# Side-chain swaps in a nanobody against an MTH1187 family protein

The target is the MTH1187 family thiamine-binding protein from Ignisphaera aggregans.

Target sequence: MAIILELKVIPIGTSTTSLSSYIARVVESIARKGYSYILGPMGTVIEINTLDEVSLIVEDVVKCMREQGVDRVLIHVYIDVRFDKDMKPLDKVKSVEEKLKV

Starting nanobody, numbered sequentially: EVQLVESGGGLVQPGGSLRLSCAASGRTSSIYAMAWFRQAPGQEREFVAGIHWLLDVILYADSVRGRFTNSRDNSKNTLYLQMNSLRAEDTAVYYCAAITSPWVNMGNPDNSDYYWGQGTLVTVSS

Predicted complex (target, then binder):
């Protein structure tokens, strides 16, 4: 079983920055836990081993926001579950690249 | 292929400052993130600070936050580490790494998609 989590974290009622310290602290938490991830402009894609980890990651996001004085946060969670193989998001990216590039 | 050249290491007294530089050349358009790691004798290489290249998201290890500043020069593909308030435990060989995969794992830097500089020695001692 391969599980990919896409996470978008939107702090509400904060000052505007193009790349805020709020997102950096979330990414630091993900990195510290040894996850493989892709940081993109629309969110963060994380390779996880079990669905239990989704709740743990969301709890960490909430904790990071509260520690930074954020009073309200919107969290989008998308989960891709594939039962037919143990496929990492990197394997998906490489597979497409191999088919499209010579 | 990416080539990395570190500079700026040296001997400094506790409380002092140093600025490390890492110049990237070659296929620099393939870089997704760059980072500083350090390794003290008999210890494993540890993450110090990183920058996600496209979005300028800057990360720090807890042990250096507030003392070290990671930055870059967009026009020169150069990563900088300003190290202030240096302590004896900061003594290590500092390595620059370039990550050429969209997948990043700062906790396990022995990934084959990392390119490494030669390292620069920082000694904080009397």
């Amino acid at each position: 079983m391969a599980i990919i989590l896409e996470l978008k974290v939107i702090p509400i009622g904060t000052s505007t920055t193009s790349l805020s310290s709020y997102i950096a602290r979330v990414v630091e938490s993900i990195a510290r836990k040894g996850y493989s991830y892709i940081l993109g402009p629309m969110g963060t894609v994380i390779e996880i081993n079990t669905l239990d980890e989704v709740s743990l990651i969301v709890e960490d996001v909430v904790k990071c926001m509260r520690e930074q004085g954020v009073d309200r946060v919107l969290i989008h969670v998308y989960i891709d579950v594939r039962f037919d193989k143990d496929m990492k998001p990197l394997d998906k990216v490489k597979s497409v690249e191999e088919k499209l590039k010579v | 292929e990416v080539q990395l050249v570190e500079s700026g290491g040296g001997l400094v007294q506790p409380g002092g400052s140093l600025r490390l530089s890492c110049a990237a050349s070659g296929r620099t358009s393939s870089i997704y993130a760059m980072a500083w790691f350090r390794q003290a004798p008999g210890q494993e290489r540890e993450f110090v600070a990183g920058i996600h290249w496209l979005l300028d998201v800057i990360l720090y290890a807890d042990s250096v936050r507030g003392r070290f500043t990671n930055s870059r020069d967009n026009s020169k593909n150069t990563l900088y580490l300003q190290m202030n308030s240096l302590r004896a435990e900061d003594t290590a060989v500092y390595y620059c790494a370039a990550i050429t995969s969209p997948w990043v794992n700062m906790g396990n830097p022995d990934n084959s998609d990392y390119y490494w500089g030669q390292g620069t020695l920082v000694t904080v001692s009397s």

All structures and outcomes here come from computed predictions of the interface, not from measurements.

## Aspartate 56 to serine, valine 57 to methionine

This mutant is expected to leave affinity about the same. Binder position 56 has no steady contact either way. Met57 keeps valine's contacts with target Ala24 and Leu39 and also reaches Ile23 and Val27, but the extra packing brings no evident gain. The starting sequence remains the working design.

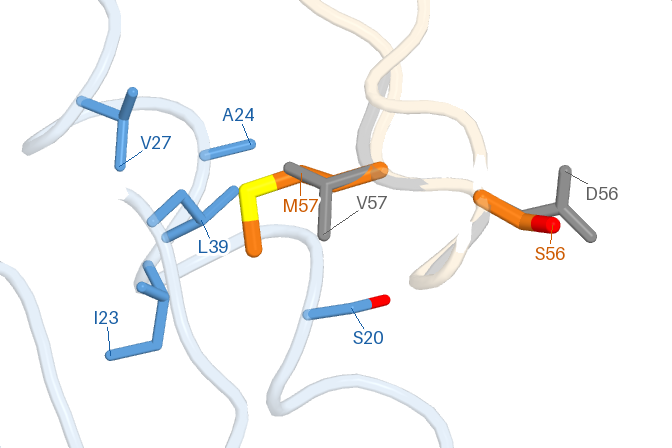
Valine 57 to methionine and aspartate 56 to serine, with old side chains gray, new ones orange, and target residues including Ile23, Ala24 and Leu39 blue. Each close-up shows one of several predicted models, with close polar atoms joined by dashes; the text follows the consensus of the predictions, so the two can differ.

## Aspartate 56 to glutamate, valine 104 to proline

These swaps are expected to reduce affinity sharply, and no reliable pose emerges. Binder Val104 makes a backbone-to-backbone hydrogen bond with target Tyr37, in a strand. Proline lacks an amide hydrogen and restricts the backbone, so it may disrupt that pairing.

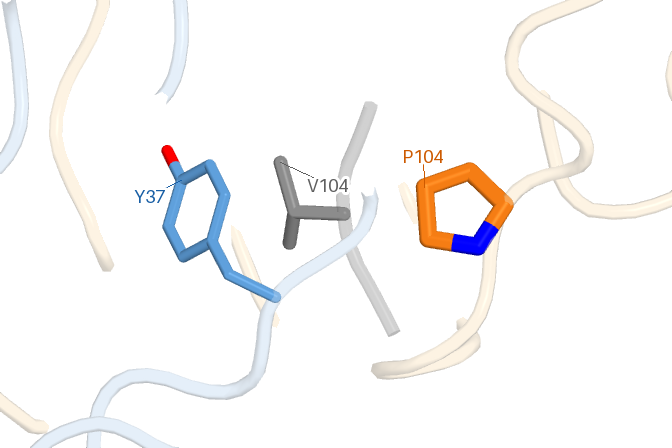
Valine 104 to proline, with target Tyr37.

## Leucine 55 to valine, isoleucine 58 to threonine, methionine 106 to leucine

The combination is expected to enhance affinity and becomes the working design. The contacts don't explain why: Val55 still meets target Leu39, Gly40 and Pro41, Thr58 still only grazes the target, and Leu106 still rests on target Ala31. Binder Arg65 stops packing against target Arg25.

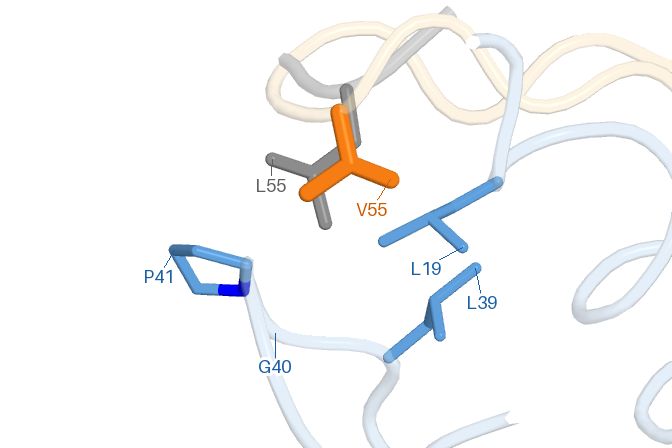
Leucine 55 to valine, with target Leu39, Gly40 and Pro41.

## Proline 102 to phenylalanine, valine 104 to tryptophan, asparagine 105 to threonine

A large reduction in affinity is expected, and the binder cannot be placed with confidence. The original residues follow the target from Gly34 to Ile38. Two bulky rings may crowd that stretch, while threonine may miss asparagine's hydrogen bonds to target Gly34 and Ser36.

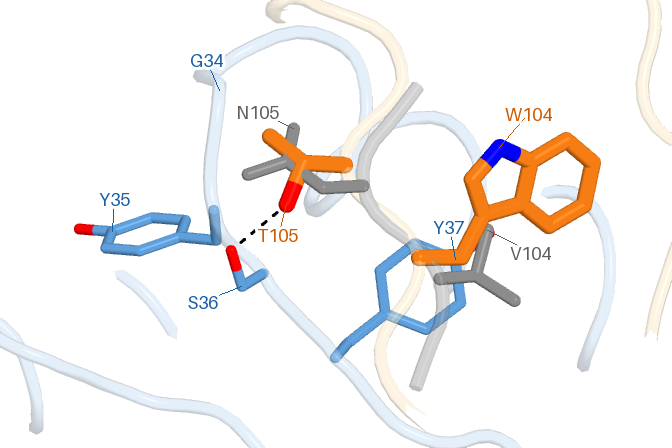
Asparagine 105 to threonine and valine 104 to tryptophan, with target Gly34 through Tyr37.

## Leucine 59, tryptophan 103 and leucine 106 to phenylalanine

Expected affinity falls steeply, with no dependable pose to inspect. The leucines lie against a target helix, where rings may fit poorly. Binder Trp103 covers target Ser36, Tyr37, Ile38, Val45 and Glu47, probably more than phenylalanine can span.

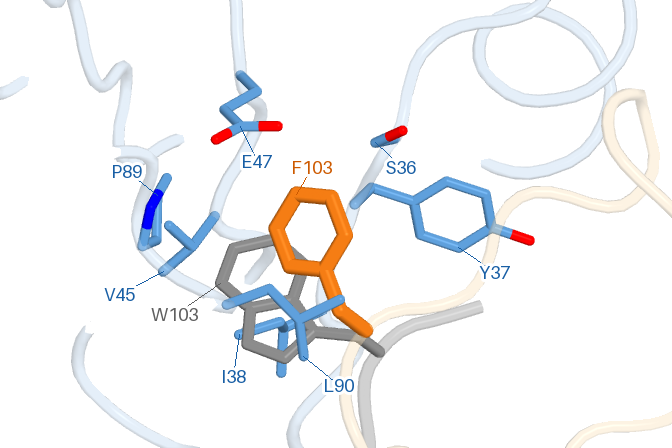
Tryptophan 103 to phenylalanine, with target Ile38, Val45 and Glu47.

## Leucine 59 to methionine, valine 104 to leucine

This pair is expected to reduce affinity greatly. Met59 keeps target Val27 and Glu28 but loses Ala24. Leu104 preserves the backbone bond to target Tyr37, and binder Trp103 gains target Leu90. These modest changes hardly explain so large a loss.

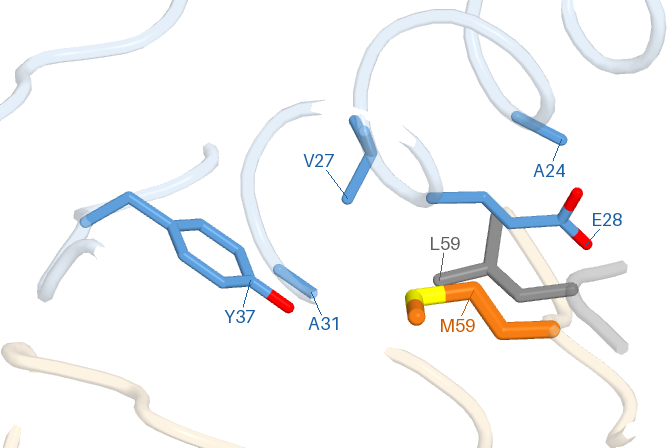
Leucine 59 to methionine, with target Ala24, Val27 and Glu28.

## Leucine 59 to aspartate, proline 102 to isoleucine

The prediction is a major reduction in affinity. Asp59 loses target Ala24 and Val27 and touches only Glu28, so lost hydrophobic packing and charge repulsion are both plausible causes. Ile102 retains proline's contact with target Ile38.

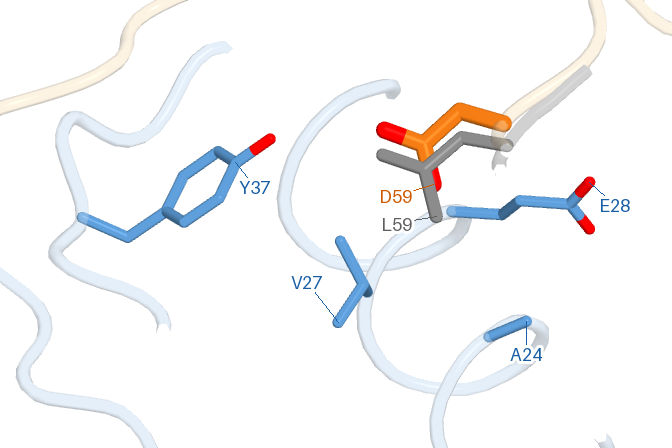
Leucine 59 to aspartate, with target Ala24, Val27 and Glu28.

## Leucine 59 to tryptophan, proline 102 to glutamate

Affinity is expected to drop heavily, and the binding geometry is uncertain. Tryptophan may be too large for leucine's place on the target helix, while glutamate would bring a charge toward the target's nonpolar Ile38.

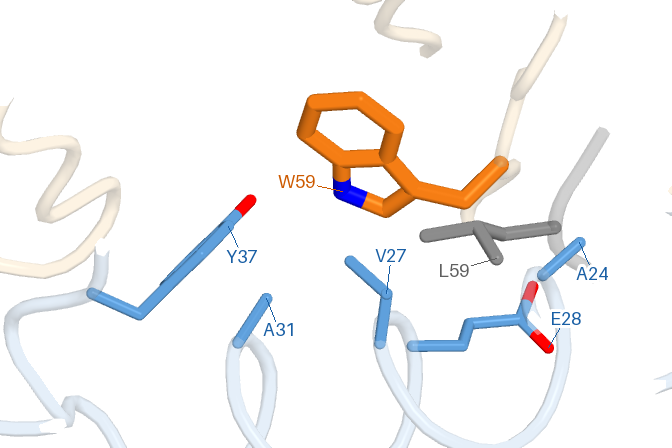
Leucine 59 to tryptophan, with target Ala24, Val27, Glu28 and Ala31.

## Valine 55 to leucine, leucine 59 to alanine

Together these are expected to reduce affinity severely. The pose shifts, and Ala59 loses target Ala24 and Val27. Leu55 restores the starting residue and keeps the same partners, which makes the shortened side chain at 59 the likelier cause.

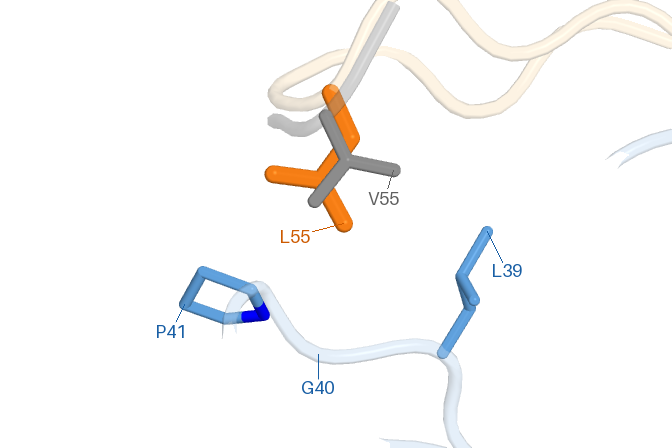
Valine 55 to leucine, with target Leu39, Gly40 and Pro41.

## Aspartate 56 to glutamate, leucine 59 to isoleucine, valine 104 to tyrosine

Much lower affinity is expected. Glu56 has no steady partner, and Ile59 and Tyr104 keep their predecessors' contacts. Nearby, however, binder Pro102 loses target Ile38, and binder Asn105 trades its hydrogen bond to target Ser36 for bonds to the backbones of Ala31 and Tyr35. The larger residue at 104 may be displacing its CDR3 neighbours.

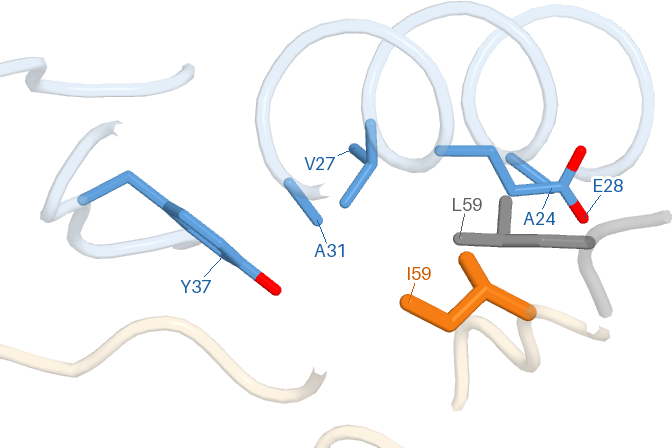
Leucine 59 to isoleucine, with target Ala24, Val27 and Glu28.

## Valine 57 to asparagine, tryptophan 103 to tyrosine, valine 104 to alanine

This mutant is expected to reduce affinity greatly and yields no trustworthy pose. Asparagine would put a polar group against target Ala24 and Leu39, while the smaller residues at 103 and 104 would probably cover less of the target's strands.

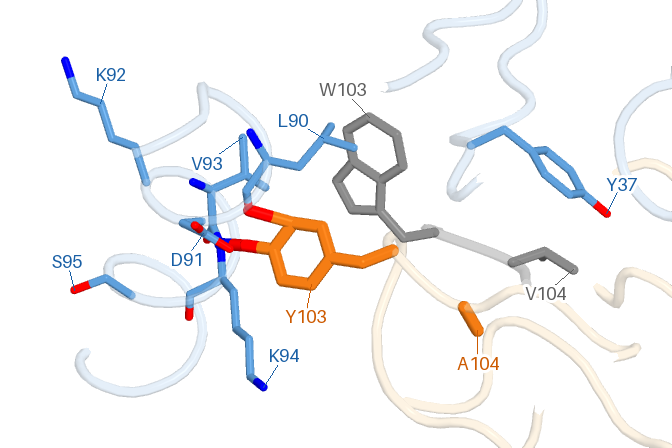
Tryptophan 103 to tyrosine and valine 104 to alanine, with target Tyr37 and Leu90 through Ser95.

## Leucine 59 to methionine, proline 102 to leucine

These swaps are expected to reduce affinity. Met59 again loses target Ala24, while Leu102 keeps target Ile38. Binder Trp103 and Arg65 gain packing with target Ile4 and Arg25, respectively. The loss is smaller than in the earlier Met59 mutant, suggesting that leucine is better tolerated at 102 than at 104.

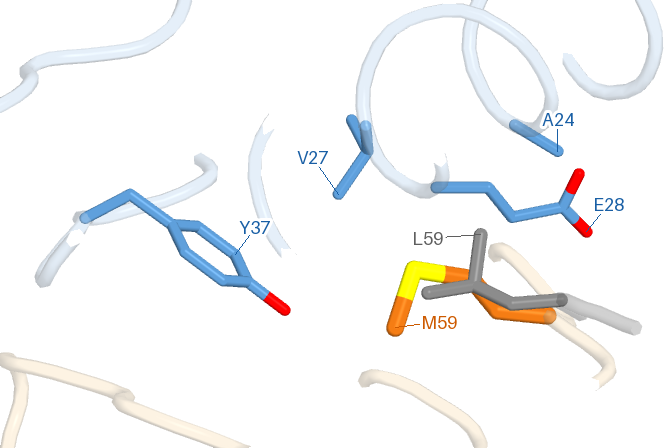
Leucine 59 to methionine, with target Ala24, Val27, Glu28 and Tyr37.

## Valine 55 to asparagine, valine 57 to tyrosine

Reduced affinity is expected here. Tyr57 adds target Ser20 and Ile23, but the pose shifts, binder Leu59 loses target Ala24, and Asn55 only brushes target Leu39. The new contacts seem to come at the expense of existing ones.

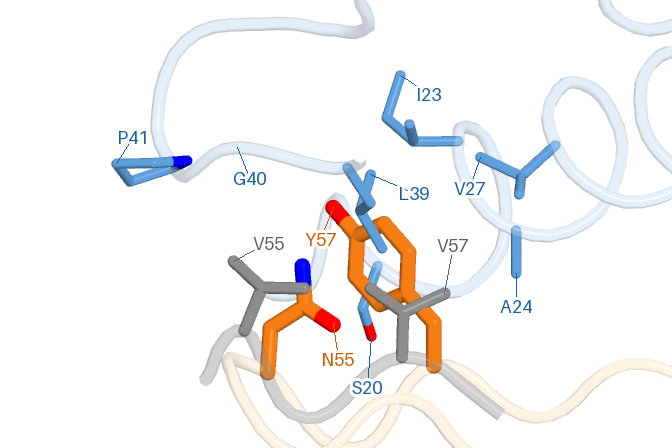
Valine 57 to tyrosine and valine 55 to asparagine, with target Ser20, Ile23, Ala24 and Leu39.

## Histidine 52 to tyrosine, valine 57 to threonine, proline 102 to valine

The trio is expected to reduce affinity sharply. All three positions keep their partners, including the hydrogen bond from 52 to target Tyr37, and binder Tyr32 even gains one to the backbone of target Leu39. The contacts leave this loss unexplained.

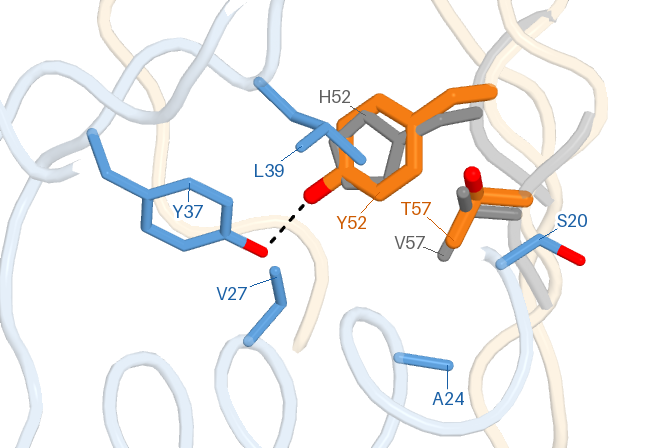
Histidine 52 to tyrosine and valine 57 to threonine, with target Ala24, Tyr37 and Leu39.

## Valine 104 to alanine, asparagine 105 to aspartate

A large loss of affinity is predicted. Ala104 keeps the backbone bond to target Tyr37, but Asp105 loses the hydrogen bonds to target Ser36 and the Gly34 backbone. Asparagine's side chain can donate hydrogen bonds and aspartate's cannot, which probably contributes.

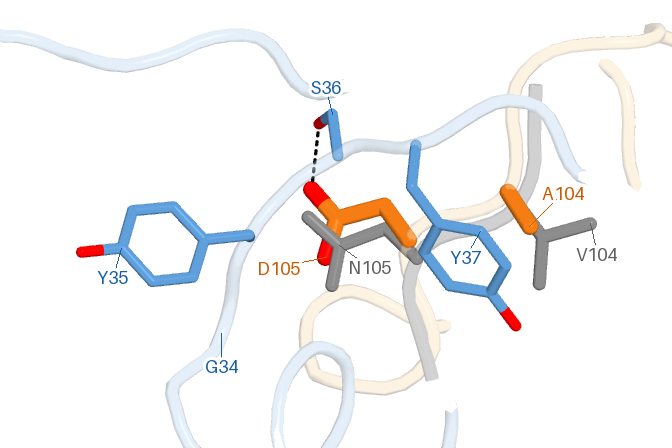
Asparagine 105 to aspartate and valine 104 to alanine, with target Gly34 through Tyr37.

## Aspartate 56 to glutamine, tryptophan 103 to valine, asparagine 105 to tyrosine

This set is expected to reduce affinity steeply. In a shifted pose, Val103 keeps only target Ile38 among tryptophan's partners and meets Leu90 and Lys94. Tyr105 touches target Gly34 without asparagine's hydrogen bonds, and Gln56 makes no lasting contact. CDR3 appears to lose much of its fit along the strand.

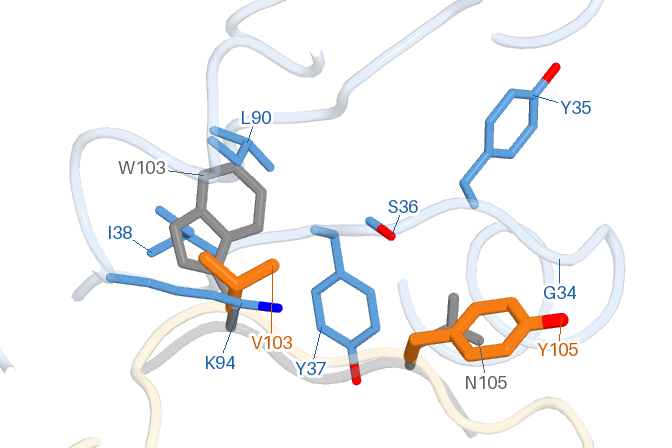
Tryptophan 103 to valine and asparagine 105 to tyrosine, with target Gly34, Ile38, Leu90 and Lys94.

## Valine 55 to threonine, glycine 107 to lysine

This pair is expected to enhance affinity, and both swaps join the working design. The pose shifts, with Thr55 keeping target Gly40 and Pro41 but releasing Leu39. Where glycine had no steady contact, Lys107 lies against target Arg32 and Gly34, and binder Arg65 regains its packing with target Arg25. Lysine's added packing may help, though neither swap is tested alone.

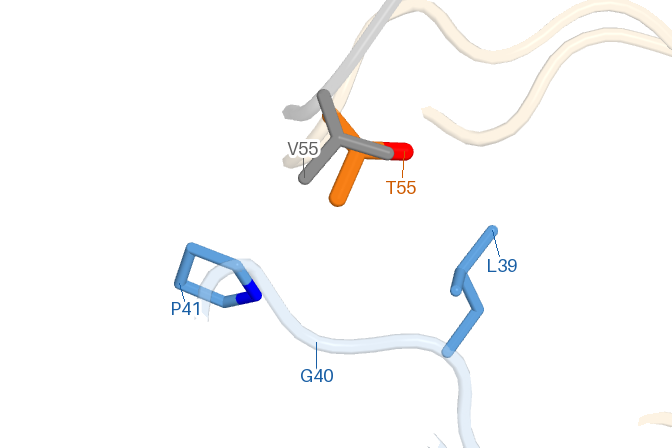
Valine 55 to threonine, with target Leu39, Gly40 and Pro41.

## Leucine 59 to phenylalanine, leucine 106 to isoleucine

Against the updated working design, these swaps are expected to reduce affinity greatly, and no convincing pose is found. Both leucines sit on the target helix, where a rigid ring near Val27 or a differently branched chain near Ala31 may fit badly.

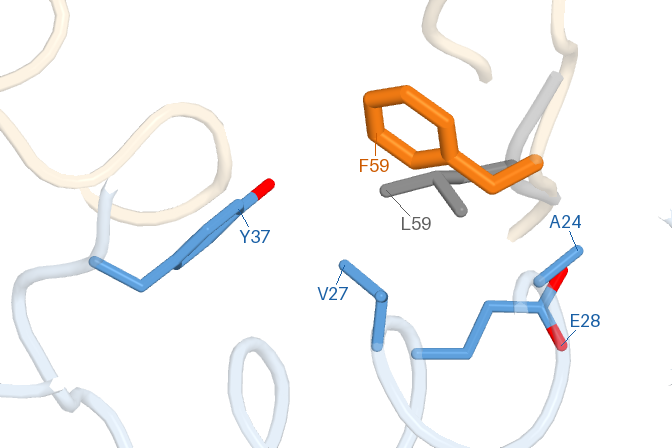
Leucine 59 to phenylalanine, with target Ala24, Val27 and Glu28.

## The best design and what the target wants

The best predicted design differs from the start at Thr55, Thr58, Leu106 and Lys107, and its interface is modelled with confidence.

Final sequence: EVQLVESGGGLVQPGGSLRLSCAASGRTSSIYAMAWFRQAPGQEREFVAGIHWLTDVTLYADSVRGRFTNSRDNSKNTLYLQMNSLRAEDTAVYYCAAITSPWVNLKNPDNSDYYWGQGTLVTVSS

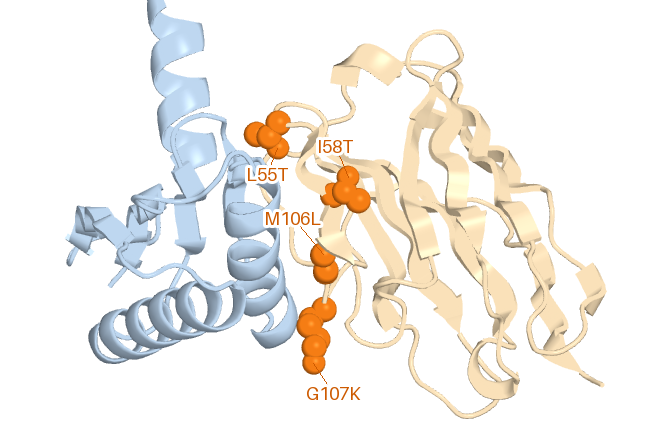
The final complex, with the target pale blue, the binder pale orange and changed side chains as orange spheres.

Along the target's strands, the predictions favor a broad aromatic at binder position 103, a compact valine at 104 that pairs its backbone with target Tyr37, and a hydrogen-bonding asparagine at 105. Binder His52 and Pro102 support this face. On the target helix, they favor binder Leu59 against Ala24, Val27 and Glu28, with nonpolar residues at binder positions 57 and 106. Framework Asp62 and Arg65 add salt bridges to target Arg32 and Glu28, respectively.

The favored changes lie around this core: a small branched residue at 55, threonine at 58, leucine at 106 and lysine at 107. Because the swaps come in groups, their individual effects remain inferences. Still, every mutant that alters position 59 or any of 102 through 105 has lower predicted affinity, so the predictions favor keeping those residues and avoiding extra bulk, shorter side chains or negative charge there.